The target is a CBS domain-containing protein.

Target sequence: MGEALISDLILTDEHTTVGVDDSIVEGTKRLIDMPGGVLIVLDESENVKGVMGTHQILKAVAQGMDLSSATCGEAMELDVLQVKLSEKIADVLPIINERKPQAVVAVDDDGVFSGYFSPNDYRQAMSRLDNMPAIRSLDE

Starting minibinder sequence: SESAEEALKLALKLLIRMAERELEENGGDAYELDEEEREAMREFFKNFGENEDFDEVYEAFRQGDLRDILEVLRKLLERLEQ

Co-folded model of the target and the binder:
Amino acid sequence: MGEALISDLILTDEHTTVGVDDSIVEGTKRLIDMPGGVLIVLDESENVKGVMGTHQILKAVAQGMDLSSATCGEAMELDVLQVKLSEKIADVLPIINERKPQAVVAVDDDGVFSGYFSPNDYRQAMSRLDNMPAIRSLDE
Amino acid sequence: SESAEEALKLALKLLIRMAERELEENGGDAYELDEEEREAMREFFKNFGENEDFDEVYEAFRQGDLRDILEVLRKLLERLEQ
Repeated sequence: MGEALISDLILTDEHTTVGVDDSIVEGTKRLIDMPGGVLIVLDESENVKGVMGTHQILKAVAQGMDLSSATCGEAMELDVLQVKLSEKIADVLPIINERKPQAVVAVDDDGVFSGYFSPNDYRQAMSRLDNMPAIRSLDE
Repeated sequence: SESAEEALKLALKLLIRMAERELEENGGDAYELDEEEREAMREFFKNFGENEDFDEVYEAFRQGDLRDILEVLRKLLERLEQ
């Protein structure tokens, strides 16, 4: 229960990857095909550099960026918390709650992208902690 | 430019597809837009200029009603595709 790891979560929410040098138009087309998803922006070594969703694309348009030549790296959200698959859920959730990052991604021990940790996954992780009988008994 | 207009159409299509999916999955209970998202929407729609449909869009986004938002976004996209 308190020993459950990030790797124990089923991280299935829609996402795809793009490179930092890919155009925003290419990124937008990928989001249209998965409207509830997110783009994970990777460098050539597959390290996570940022994320992009509808919010970032709308900001780029509002700022007057030329989306056909501007890159995902120029528009991406940088406030991304990386969590390791080997970390305990109980250790990660307080960090997320305190820092309130714009996005969370899971990585392996080498820092390679391993999954998108969505708000849905946060709710799943919280449900696991709430189902601990000892915790509920003590908090009442 | 032509490139800027096409990017705008793509952004509108993206917003429409997200609203449609949300309605299908959750029956239209709005995700509450945070302040940063609302500001991005305000800036986005300012690029269309003054128009009664844009006033309608601002009100729909303020209220968070996905059905109203979807209706106005479809109107805007239709006009741009003529």

All structures and binding effects described here are computed estimates that only experiments could confirm.

## Round 1: L10S

Binder L10, on helix 1, rests against target V25, T28 and I32. With L10S installed, the binder is predicted to be weaker, and it has no reliably modelled pose. Small, polar serine probably leaves this largely hydrophobic patch uncovered.

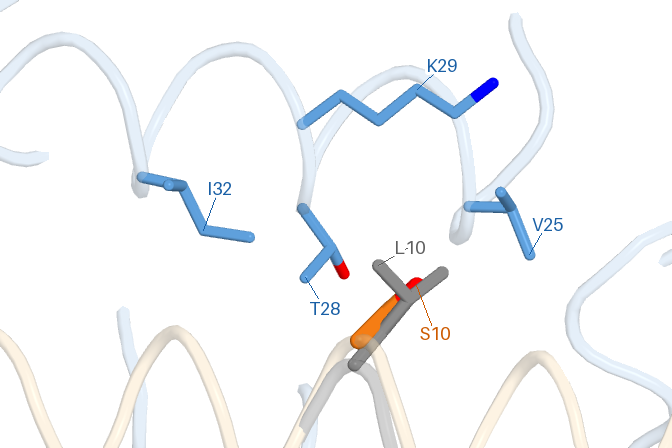
L10S near target V25, T28, K29 and I32, with the old side chain gray, the new one orange and target residues blue. Here and below, any dashes link polar atoms that lie close in one sampled model; a bond that most other predictions lack is treated as absent in the text.

## Round 2: N47Q

Binder N47, on helix 2, hydrogen-bonds to the backbone of target V61. The computed outcome of N47Q for target engagement is essentially no change. Glutamine makes the same bond, so either amide length seems to serve. N47 stays.

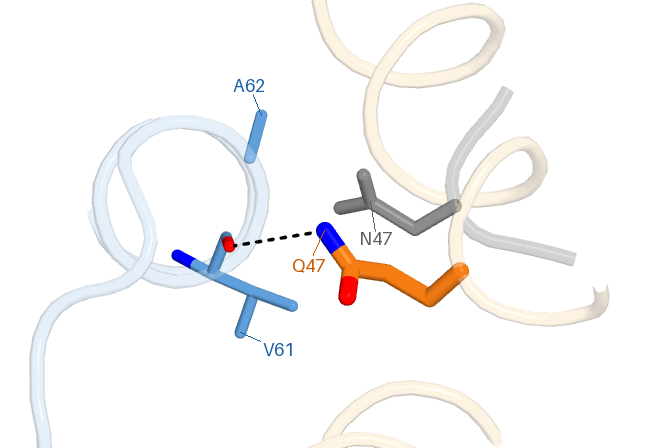
N47Q beside target V61 and A62.

## Round 3: L10A

This substitution shortens the leucine touching target V25, T28 and I32 to a methyl group. The L10A variant is expected to bind less tightly than the running best. Its placement is uncertain. Since alanine is nonpolar, lost bulk may explain both this result and serine's.

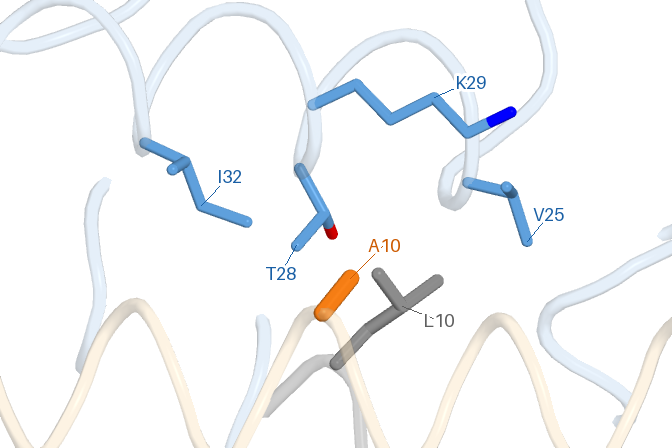
L10A with target V25, T28, K29 and I32.

## Round 4: L10W and R21T

L10W enlarges the same side chain, while R21T replaces a helix 1 arginine that touches target P35 and forms a salt bridge with target E14. In the model, this form grips the target about as tightly as the running best.

W10 keeps leucine's partners and adds target K29. T21 retains P35 but loses the salt bridge, and binder M41 loses contact with target L58. Gains and losses may cancel, and neither substitution is kept.

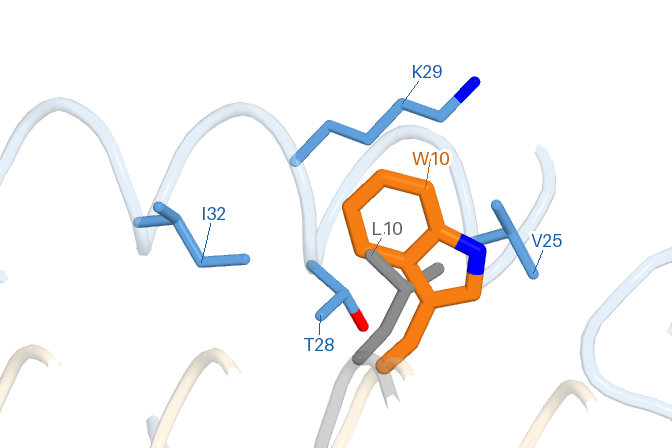
L10W with target V25, T28, K29 and I32.

## Round 5: S3L

Binder S3, near the start of helix 1, only grazes target loop residues D66 and S68. With S3L installed, the binder is expected to prove inferior. No dependable pose emerges, perhaps because a larger, hydrophobic side chain suits these polar neighbors poorly.

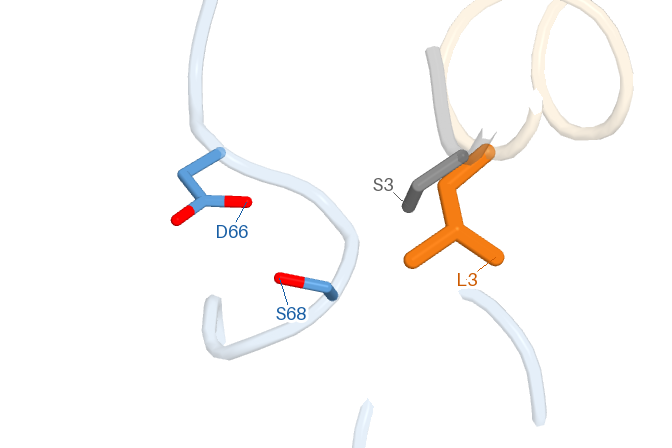
S3L near target D66 and S68.

## Round 6: F44Y

Binder F44, on helix 2, lies against target L58 and V61. The predicted effect of F44Y on engagement is a loss, and the binding mode becomes uncertain. Tyrosine adds only a hydroxyl, which may crowd this nonpolar surface or lack a hydrogen-bond partner there.

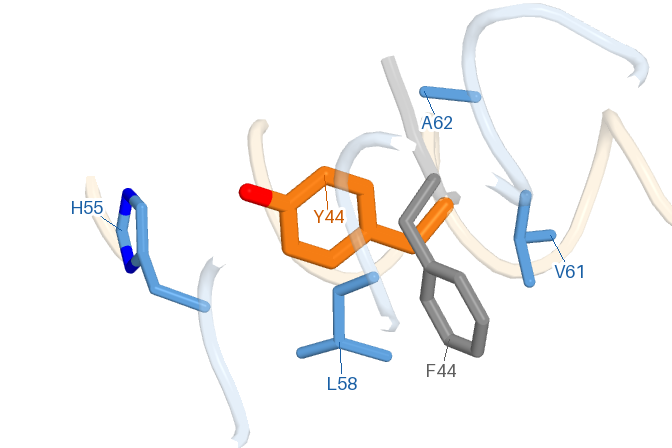
F44Y with target H55, L58, V61 and A62.

## Round 7: M41H

Binder M41, also on helix 2, touches target L58. The M41H variant is predicted to bind far more tightly and becomes the running best. Histidine also touches L58, so the contacts do not explain the gain. Its compact ring may settle there more firmly than flexible methionine does.

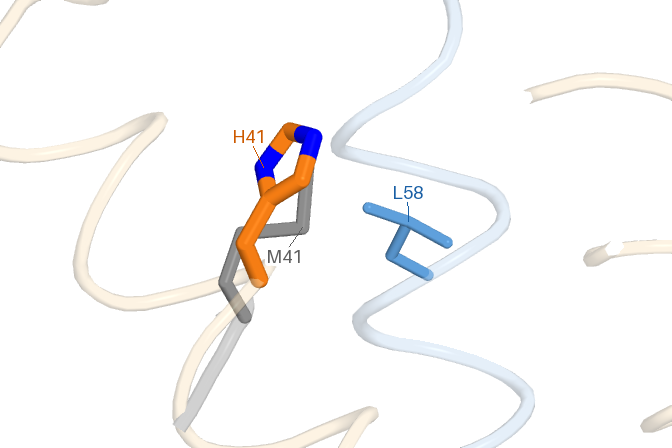
M41H beside target L58.

## Round 8: R21L

In the running best, binder R21 forms a salt bridge with target E14, leans on target P35 and hydrogen-bonds to that proline's backbone. The R21L form has a weaker computed grip. Leucine keeps the nonpolar contact with P35 but can make neither polar interaction, which probably accounts for the loss. In round 4, L10W may have masked a similar cost.

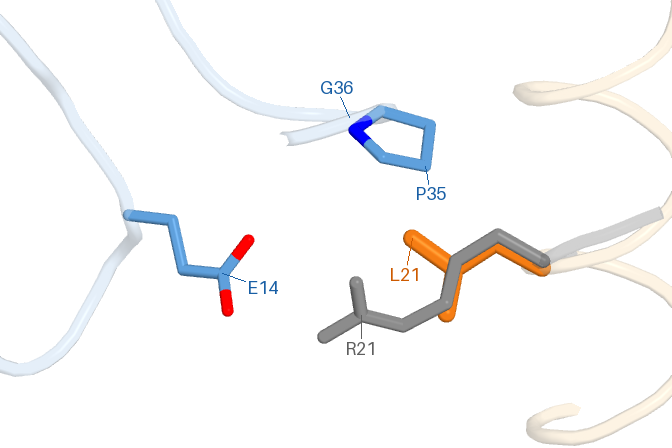
R21L with target E14, P35 and G36.

## Round 9: R17K

Binder R17, on helix 1, sits against target P35. With R17K installed, the binder is predicted to be roughly equivalent. Lysine touches target I32 as well as P35, and binder A7 and L8 now reach target V61, without a clear benefit. Either long, positively charged side chain seems adequate, and R17 stays.

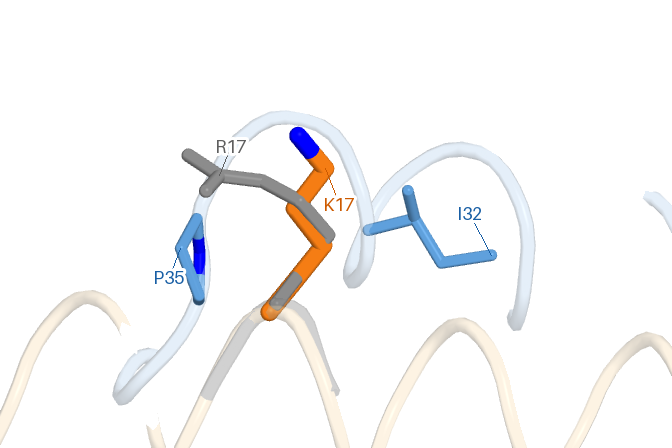
R17K beside target I32 and P35.

## Round 10: M18Q

Binder M18, on helix 1, contacts target T54 in the running best. The modelled outcome of M18Q is improved engagement, and it joins M41H in the running best. Glutamine touches target P35 and T54 and hydrogen-bonds to the latter. The likely advantage is an amide that offers threonine a polar partner while keeping a reach similar to methionine's.

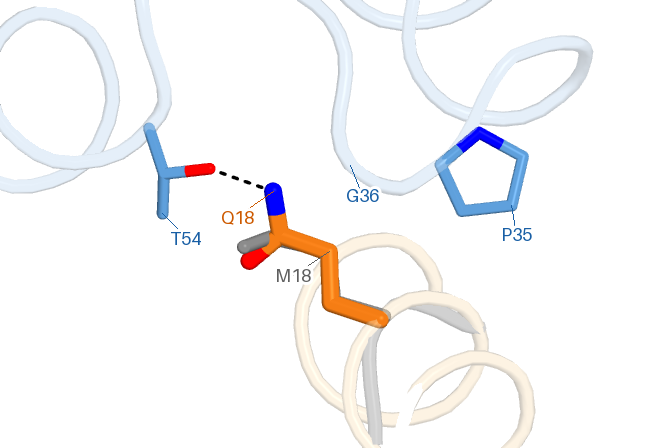
M18Q with target P35, G36 and T54.

## Round 11: L10F and E37D

L10F puts an aromatic ring where leucine meets target V25, T28 and I32. E37D shortens a helix 2 glutamate that touches target H55. This variant is expected to bind far less tightly than the running best, and the model cannot place it with confidence.

Either substitution could be responsible. The larger tryptophan was accommodated in round 4, although in a different background, so size at position 10 is not an obvious explanation.

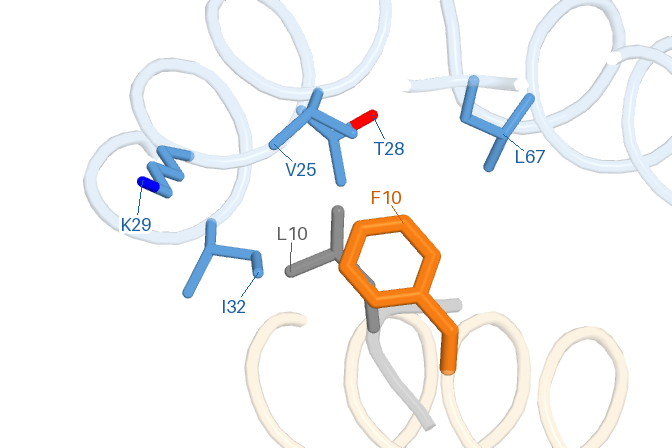
L10F with target V25, T28, K29, I32 and L67.

## Round 12: D55N

Binder D55, on helix 3, has no lasting contact with the target. The D55N form is computed to grip about as tightly as the running best. Asparagine also stays clear of the target, although binder A40 picks up a contact with target K59. The charge here seems to matter little, and D55 stays.

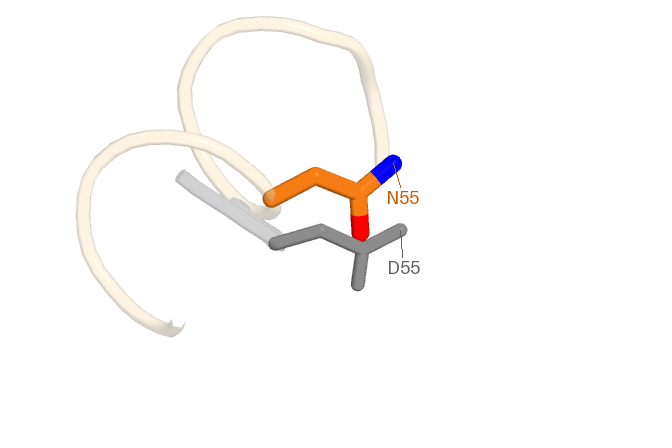
D55N, with no target residue close enough to be drawn.

## Round 13: L15E

Binder L15, on helix 1, meets target L58, the leucine also touched by binder H41 and F44. With L15E installed, the binder is predicted to be far weaker, with no trustworthy pose. Burying a carboxylate in this hydrophobic cluster would cost it its surrounding water, which probably explains the drop.

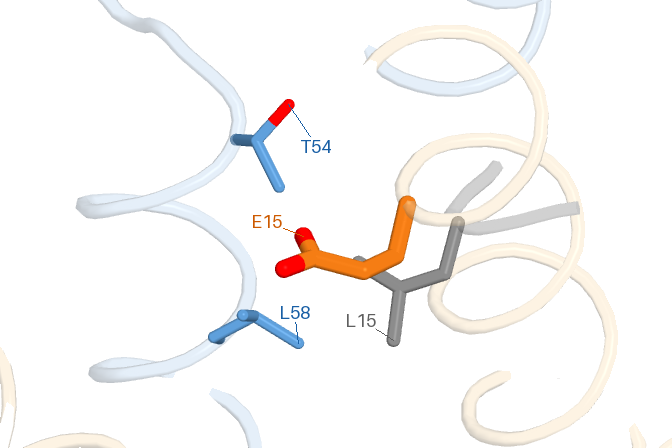
L15E near target T54 and L58.

## Round 14: L14H and R21I

Binder L14, on helix 1, nestles among target T28, L31, I32, T54 and I57, while R21 touches target P35 and hydrogen-bonds to its backbone. The computed outcome of L14H with R21I is a large loss of engagement.

The pose is unresolved. Histidine brings polar atoms into a mostly nonpolar pocket, and isoleucine cannot make arginine's hydrogen bond, so both may contribute.

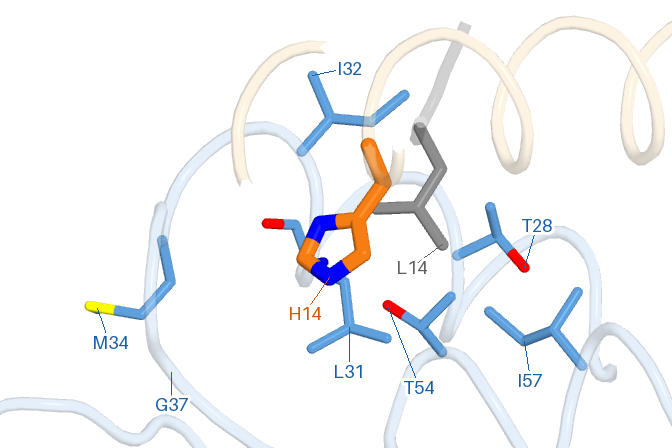
L14H amid target T28, L31, I32, M34, G37, T54 and I57.

## Round 15: L14A and R21E

Here L14A trims the leucine in that pocket, and R21E reverses the charge beside target P35. The variant is expected to bind far less tightly than the running best, again without a credible pose. Alanine probably leaves a cavity, while glutamate cannot donate the backbone hydrogen bond and may repel target E14. Neither this round nor round 14 isolates the role of position 14.

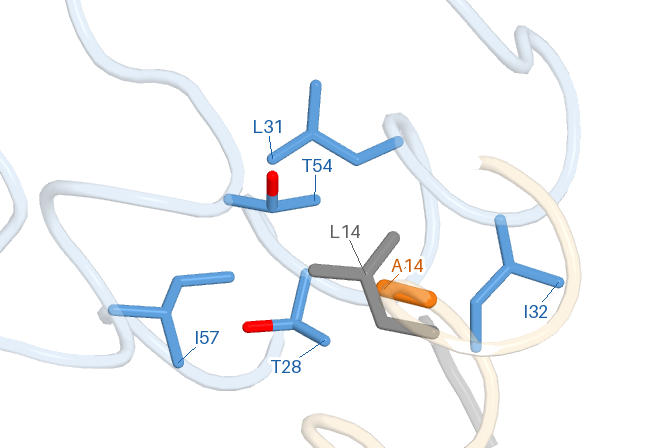
L14A amid target T28, L31, I32, T54 and I57.

## Round 16: A40V and K75H

Binder A40, on helix 2, only brushes target H55, L58 and K59, while binder K75, on helix 4, makes no sustained target contact. The form carrying A40V and K75H has a tighter predicted grip and becomes the running best.

V40 sits snugly against those same target residues, whereas H75 stays off the interface. Valine filling spare room is the more plausible cause, but the substitutions are not tested separately.

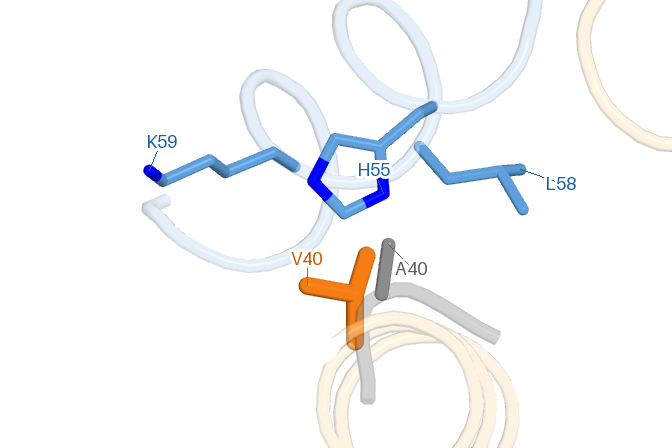
A40V with target H55, L58 and K59.

## What this target wants from a binder

The best design overall carries M18Q, A40V, M41H and K75H. It is predicted to bind far better than the starting design, with a confidently modelled interface.

Final sequence: SESAEEALKLALKLLIRQAERELEENGGDAYELDEEEREVHREFFKNFGENEDFDEVYEAFRQGDLRDILEVLRHLLERLEQ

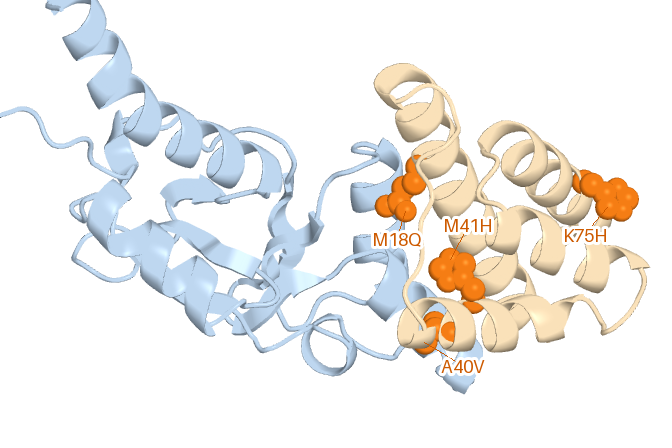
The final complex, with the target pale blue, the binder pale orange and side chains that differ from the start as orange spheres.

The predictions favor a hydrophobic center built from binder helices 1 and 2. On helix 1, that means leucine at position 10 near target V25, at 15 against target L58 and, on evidence from paired substitutions only, at 14 among target L31, I32 and I57. On helix 2, they favor phenylalanine at 44 and histidine at 41 around target L58, probably helped by valine at 40. M41H gives the largest computed gain, although its cause remains unclear.

Around this center, the models prefer hydrogen-bonding side chains: glutamine at 18 for target T54, arginine at 21 for the backbone of target P35, and serine at 3, which bonds to target D66 in the final complex. Positions 17, 47 and 55 tolerate the conservative substitutions tried. The predictions argue against shrinking L10, putting a negative charge at 15, adding a hydroxyl to F44, or placing leucine at 3 or 21.